Editing a minibinder against UPF0311 protein HPF_05230

The starting design was an 84-residue minibinder with three helices, set against the UPF0311 protein HPF_05230 from Pseudomonadota. All structures here were modeled, so every effect on binding is a prediction, not a measurement.

Target: MTNRSPAPTAPPAPEARLAWEAQVDIGERQSLGQGPRGERFIVPILGGRFEGPRLRGTVLPGGADRQLLRADGVKELDALYELQTDDGAVITVRNRVLIDESATPGRYARSVLQLSAPAGPHDWLNRRVFVGTLHSLRPARAAVCIRVYELA

Starting binder: GRRRFRESDAFDPTDPDPEDYKTPEERLAYYEYYRRQVRRFETEEDARRYFEYKKARYARQTGRPASPLFDPEEEELRRLLRER

The two are predicted to dock like this:
Amino acid sequence: MTNRSPAPTAPPAPEARLAWEAQVDIGERQSLGQGPRGERFIVPILGGRFEGPRLRGTVLPGGADRQLLRADGVKELDALYELQTDDGAVITVRNRVLIDESATPGRYARSVLQLSAPAGPHDWLNRRVFVGTLHSLRPARAAVCIRVYELA
Amino acid sequence: GRRRFRESDAFDPTDPDPEDYKTPEERLAYYEYYRRQVRRFETEEDARRYFEYKKARYARQTGRPASPLFDPEEEELRRLLRER
């Protein structure tokens, strides 16, 4: 008879539960020049709105998306900005997106987010892992749509 | 204002994904967006290079040649640049 304890049960595969969808208005992309990892860019974040099952509000202006175009064609986006909820809380978002334009069928755009929420009704955001998607709202609007999912 | 073409102009991650445009109406909107981009460039050569890079990206991404609508003839390109 074996005397080994049974291995612990692995957690189930996580589920993706929508946390919010944001429409993020963007300004003109500006090259920061060629660097050692590739060409860099900055895109101003001008505003927008977000809405989800548990929170909604506005995208505050003043953030930016800093981008890197790698030599292999992959794009790395690093956006830092704030949301303000309708109840007044300000949440800091860092959204790092990996974009592979060579993927099929269509662009692969997936992200990892870090969120910082103040104490109060939204502080559960500080204790979960979030991933996201990005797609363009052009030509109708100079904006991107970001969907944020809790890995539950 | 108008500017010179840079290769990176053709690789903007906020441009539409052609796979999002399935119907004829959607493909026309995508094509018209594409054609409007030429107005940001100073010269006919800049605009031509932009289209060549976009066509190459489309072909690599989809395995299909670009639609003829993405390859305007020289006279059309000159007209678009004059109309700005």

The binder's short first helix and adjoining loops lay across the target's strands. Binder R6 and S8 met target E39, F11 rested on K75, and P13 and T14 sat against a largely hydrophobic patch including I26, L77 and V144. Binder P16 and Y33 touched the target loop carrying R138 and P139, while helix 3 reached E101. Each design below was compared with its parent, the best design up to that point.

1. F11→E was predicted to strengthen binding. In helix 1, the phenylalanine had leaned on target K75 and made a backbone hydrogen bond to it. Glutamate kept both interactions and added a salt bridge to K75, packing against L69 and a backbone hydrogen bond to R29. Pairing with the lysine's charge probably outweighed losses elsewhere, including binder R57's salt bridge to target E101. This design became the parent.

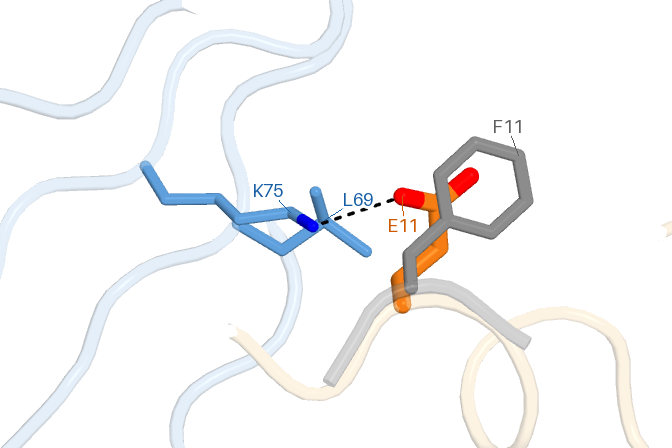
F11→E beside target L69 and K75, with the old side chain gray, the new one orange and target residues blue. Only one of the repeated predictions is pictured each time, with dashes for its possible hydrogen bonds; the discussion ignores those that don't recur across predictions.

2. D15→R/Y33→S/R36→A was expected to reduce affinity sharply, and no reliable pose emerged. Binder loop residue D15 had made a backbone hydrogen bond to target R107. In helix 2, Y33 had rested on target R138 and P139, while R36 only grazed P139. An arginine near R107 or the loss of the aromatic ring could have hurt, but the effects could not be separated.

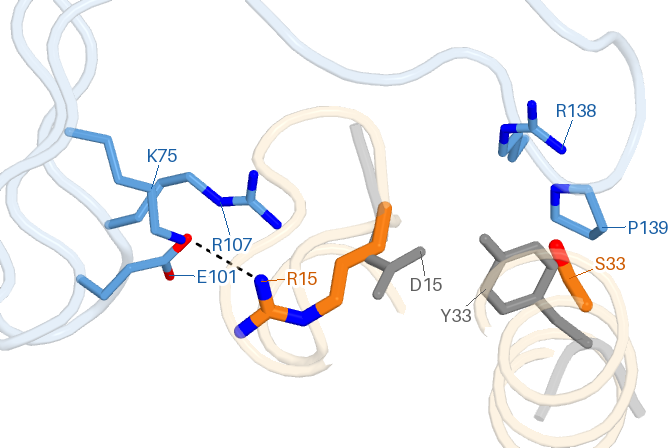
D15→R and Y33→S with target K75, E101, R107, R138 and P139.

3. With P16→E, the binder was far less likely to bind, by the model. The loop proline had lain against target R138. An acid beside an arginine looks attractive, yet the variant found no dependable placement. Proline restricts the backbone, so it may have helped hold the binding loop in shape. The parent was kept.

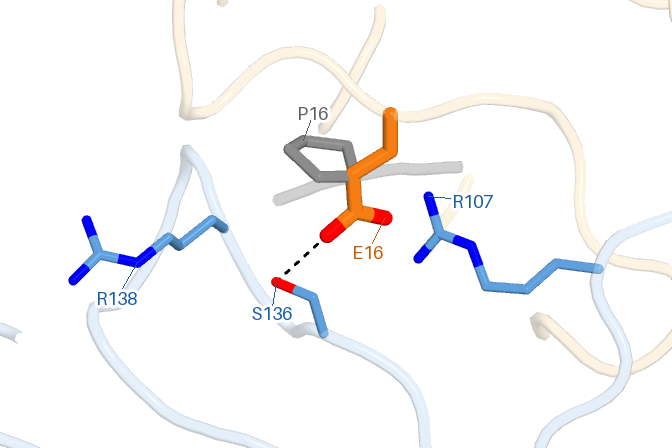
P16→E near target R107, S136 and R138.

4. T14→Y/D17→K/R57→K was expected to enhance affinity. In the binder loop, T14 had touched target I26 and V144 and made a backbone hydrogen bond to S136. Tyrosine retained these, spread onto V43, L77 and L134, and hydrogen-bonded to D65. K17 gave up the aspartate's contacts with target R107, and position 57 stayed near the like-charged K75. Binder D12 also gained a salt bridge to target R138. Fuller coverage of the hydrophobic patch was the likeliest benefit, although Y14 was not tested alone. All three edits were carried forward.

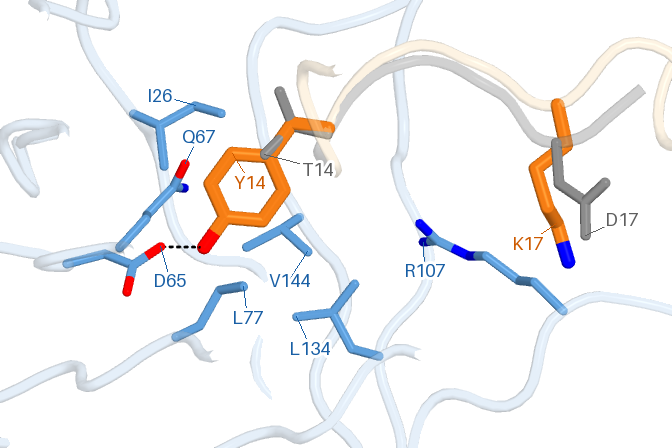
T14→Y and D17→K with target I26, D65, L77, R107, L134 and V144.

5. S8→Y/P13→Y/Y14→I was predicted to weaken binding greatly, leaving the binder without a credible pose. S8 had hydrogen-bonded to target E39, P13 had nestled against Q67, K75 and L77, and Y14 had covered the hydrophobic patch. Two compact residues became bulky while the large ring was removed, and any of these changes might have spoiled the fit.

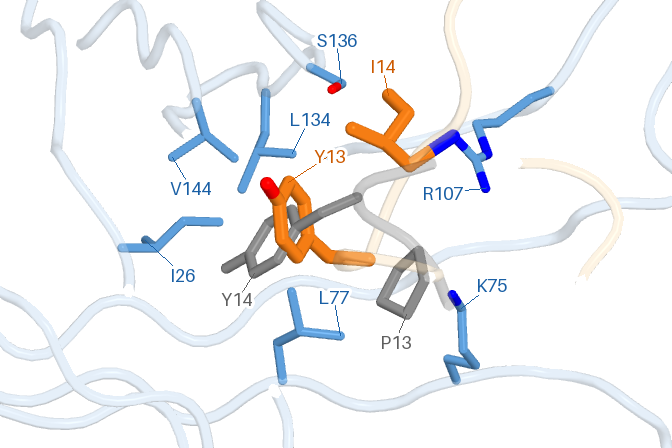
Y14→I and P13→Y among target I26, K75, L77, R107, L134 and V144.

6. D12→Y/Y30→F/R40→K made binding much less likely in the model. Loop residue D12 had touched target R29 and paired with R138. In helix 2, Y30 had brushed P139 and R40 had formed a salt bridge with target E28. Removing the acid between two arginines was the most drastic chemical change, but with three edits and no trustworthy pose, the cause remained open.

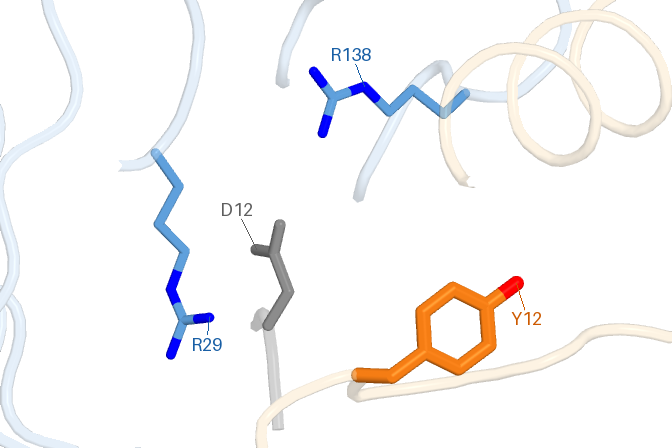
D12→Y with target R29 and R138, the variant laid onto the parent's pose.

7. R27→L left predicted affinity about the same. Neither side chain at this helix 2 position made lasting contact with the target. Binder R40's salt bridge to target E28 disappeared, which suggested that it contributed little. The edit was not kept.

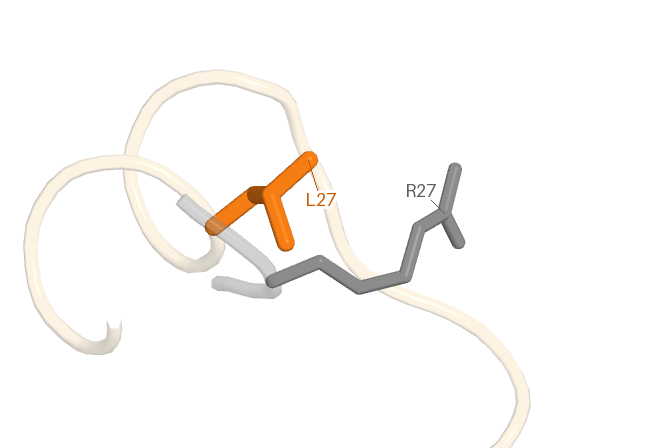
R27→L, with no target residue close enough to be drawn.

8. For E42→G, the model indicated essentially no change in binding. This binder loop position had no steady target partner before or after. Y14 picked up some packing against target D65, without an evident benefit, and the parent stayed.

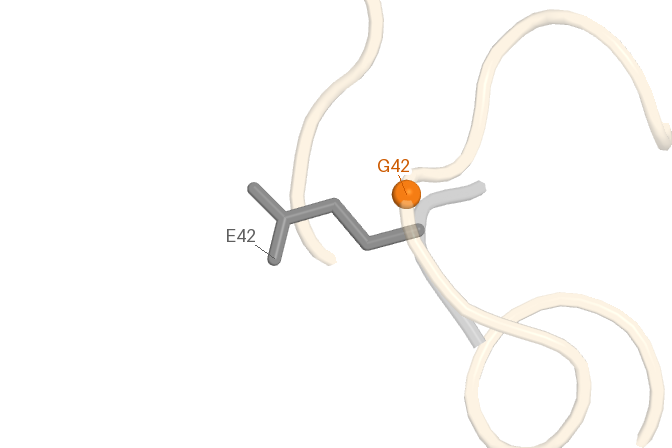
E42→G, with no target residue near enough to show.

9. Y33→W was expected to reduce affinity severely. The helix 2 tyrosine had lain against target R138 and P139, whereas the tryptophan variant could not be placed with confidence. Being aromatic was evidently not enough. The site may have needed tyrosine's particular size or its hydroxyl, which had hydrogen-bonded to R138 in the starting design.

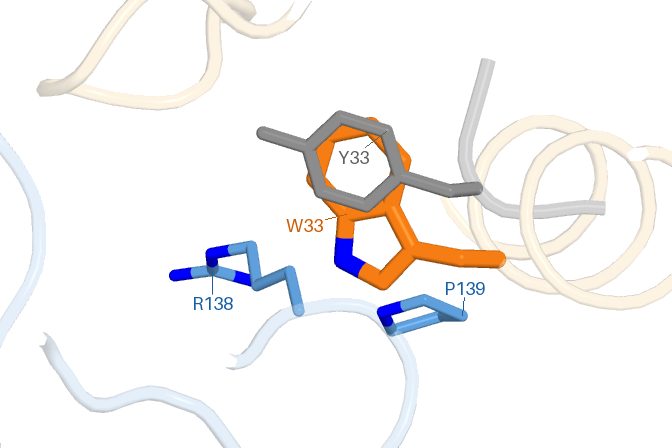
Y33→W next to target R138 and P139.

10. By the model, R6→E/Y14→F/R40→L was much less likely to bind, and its position on the target was unresolved. Binder R6 and R40 had formed salt bridges with target E39 and E28, respectively. The edits reversed the first charge, removed the second and deleted the Y14 hydroxyl that could bond to target D65. Repulsion from E39 was plausible, so this did not prove the hydroxyl essential.

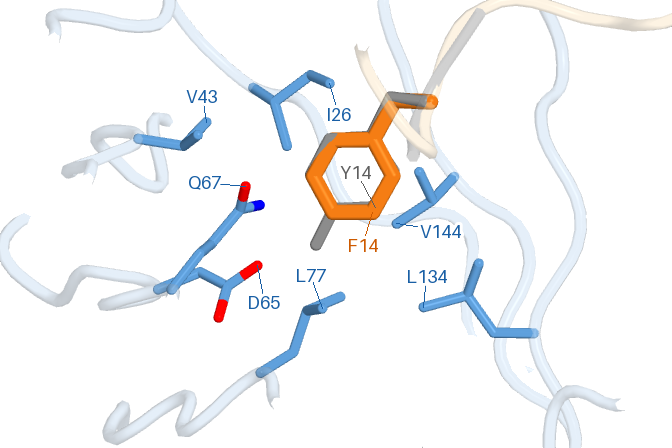
Y14→F with target I26, V43, D65, L77, L134 and V144.

11. E11→K/Y14→R/R40→N was predicted to weaken binding drastically, with no convincing pose. Lysine replaced the acid paired with target K75, arginine replaced the ring on the hydrophobic patch, and asparagine removed the charge facing target E28. The first two looked chemically mismatched, though neither was tested alone.

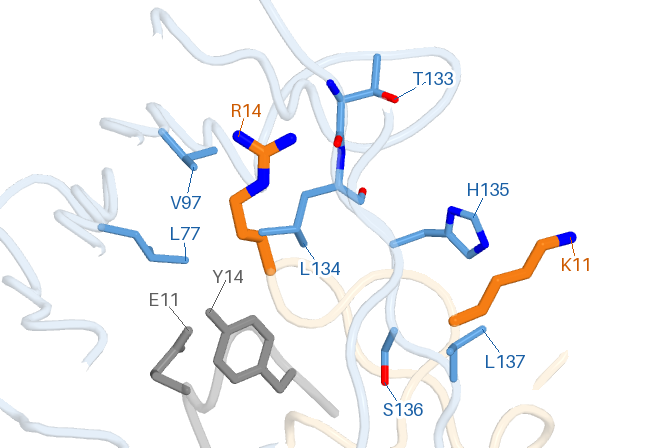
Y14→R and E11→K laid onto the parent's pose, with target L77, V97, L134, H135 and S136.

12. A large drop in affinity was expected for E11→M. Glutamate had both packed against target L69 and K75 and paired with the lysine's charge. Methionine offers similar reach without the charge, and it yielded no reliable pose. Together with design 1, this pointed to the acid as the valuable feature, although the starting design had managed a pose with phenylalanine.

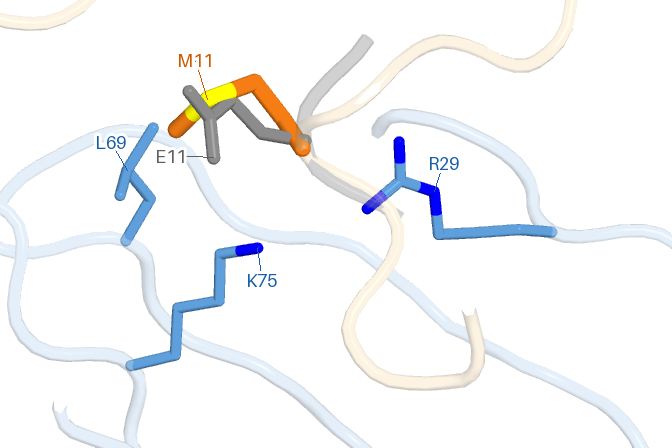
E11→M beside target R29, L69 and K75.

13. P13→Q was predicted to bind far more weakly. Like proline, glutamine touched target K75 and L77 and made a backbone hydrogen bond to R107. It also hydrogen-bonded to Q67 and reached I99. However, binder Y14 lost its packing on target V43 and L77, and E11 its packing on K75. The proline probably served to position its neighbors, which a new hydrogen bond could not make up for.

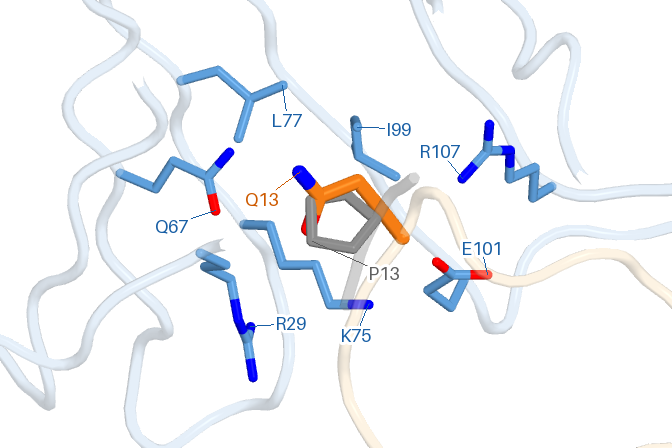
P13→Q among target Q67, K75, L77, I99 and R107.

14. D12→Q/A29→W/Y30→V left the binder far less likely to bind, with no well-defined placement in the model. Glutamine removed the charge that had paired with target R138. In helix 2, A29 had sat against target P139 and Y30 had only skimmed it. Either the lost salt bridge or the reshaping of this helix face could have been responsible.

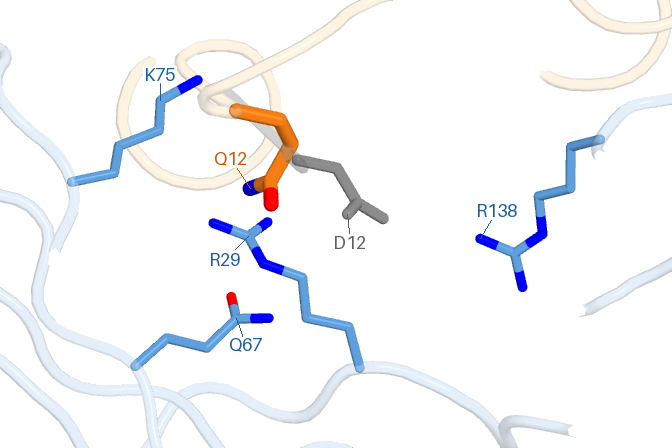
D12→Q laid onto the parent's pose, with target R29, Q67, K75 and R138.

15. On its own, A29→Y was expected to reduce affinity. The tyrosine touched target P139, as alanine had, and found no new partner. Binder R40 lost its bridge to target E28, but that had been harmless in design 7. The contacts did not explain the decline well, though extra bulk may have suited this spot poorly.

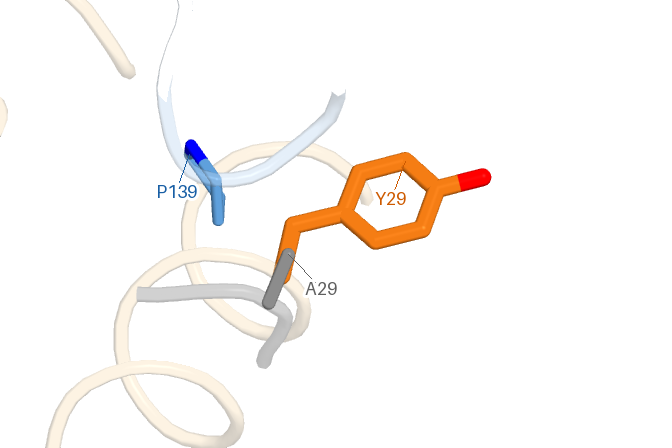
A29→Y against target P139.

16. S8→E was predicted to weaken binding. The helix 1 serine had hydrogen-bonded to target E39 and touched F41. Glutamate kept the backbone hydrogen bond to R29 and reached L69, but lost both of those interactions and pressed its negative charge close to E39. Exchanging a hydrogen bond for repulsion was the likely cost, and serine was retained.

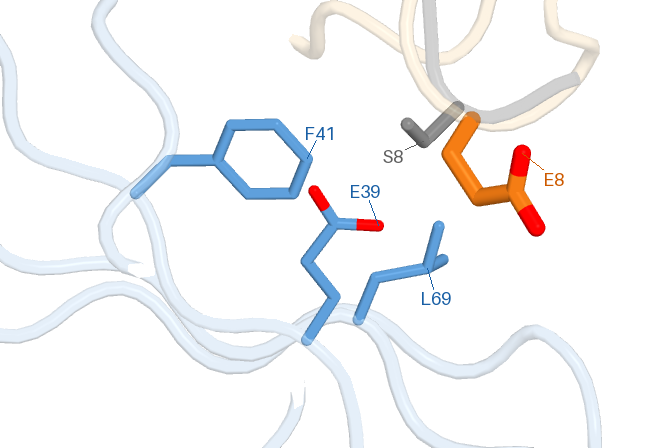
S8→E with target E39, F41 and L69.

17. L28→A made the binder more likely to bind, by the model. Neither residue at this helix 2 position had a steady target contact, and the only contact change was binder Q61 losing a hydrogen bond to the backbone of target E101. The contacts did not account for the gain, which may have arisen within the binder's own fold. This design became the parent.

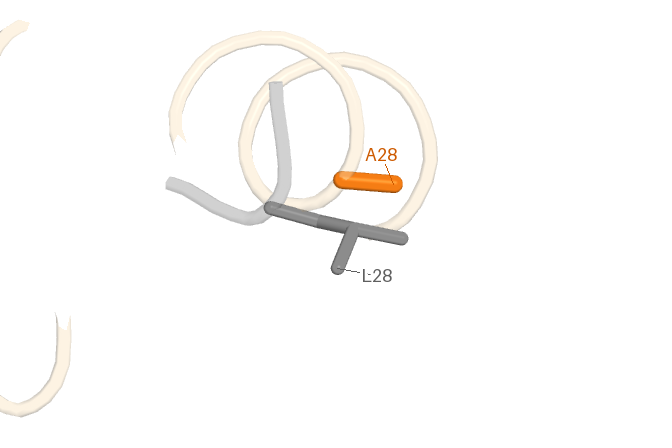
L28→A, with no target residue within drawing range.

18. P13→A/D15→E/P16→D was expected to reduce affinity. In the binding loop, A13 still touched target L77 but no longer Q67 or K75, and D16 kept P139 but lost R138. Where D15 had scarcely met S136, E15 made a backbone hydrogen bond to it and a salt bridge to R107, while approaching the like-charged E101. Binder Y14 lost its own bond to S136. Removing both prolines may have loosened the loop, but the edits were not separated, and none was kept.

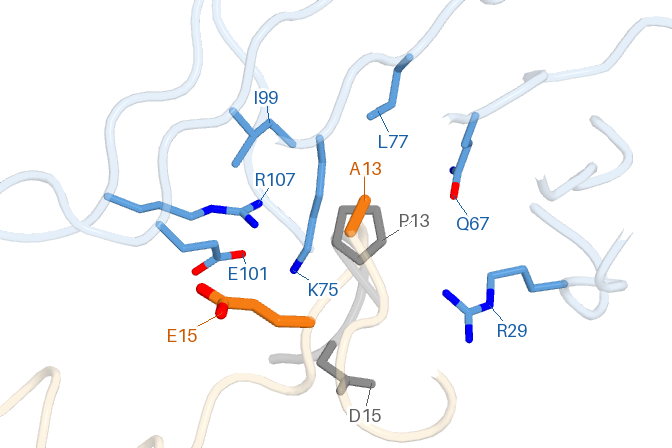
P13→A and D15→E with target Q67, K75, L77, E101 and R107.

The best design overall was design 17, carrying F11→E/T14→Y/D17→K/L28→A/R57→K. It had a confidently modeled interface and was predicted to bind far more strongly than the start.

Final binder: GRRRFRESDAEDPYDPKPEDYKTPEERAAYYEYYRRQVRRFETEEDARRYFEYKKAKYARQTGRPASPLFDPEEEELRRLLRER

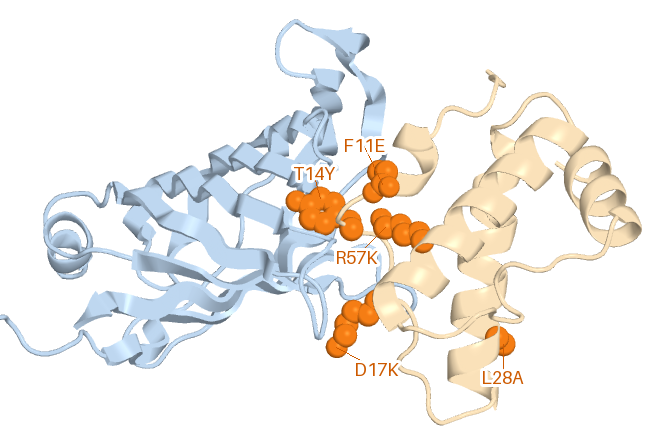
The final complex, with the target pale blue, the binder pale orange and side chains that differ from the start as orange spheres.

For this target, the predictions favored an interface centered on binder positions 11 to 16. Position 11 did best as an acid paired with target K75. Prolines were preferred at 13 and 16, probably to shape the loop. Tyrosine at 14 covered the target's I26, V43, L77, L134 and V144 while bonding to D65, and D12 paired with R138, although the support for these two came only from combined edits.

Around that core, the models favored a small hydroxyl at 8 facing target E39, with R6 supplying an opposite charge, and A29 and Y33 against the target's R138 and P139 loop. Alanine at 28 helped for unclear reasons. The predictions argued against an acid at 8, a hydrophobic side chain at 11, replacing either proline, and larger side chains at 29 or 33.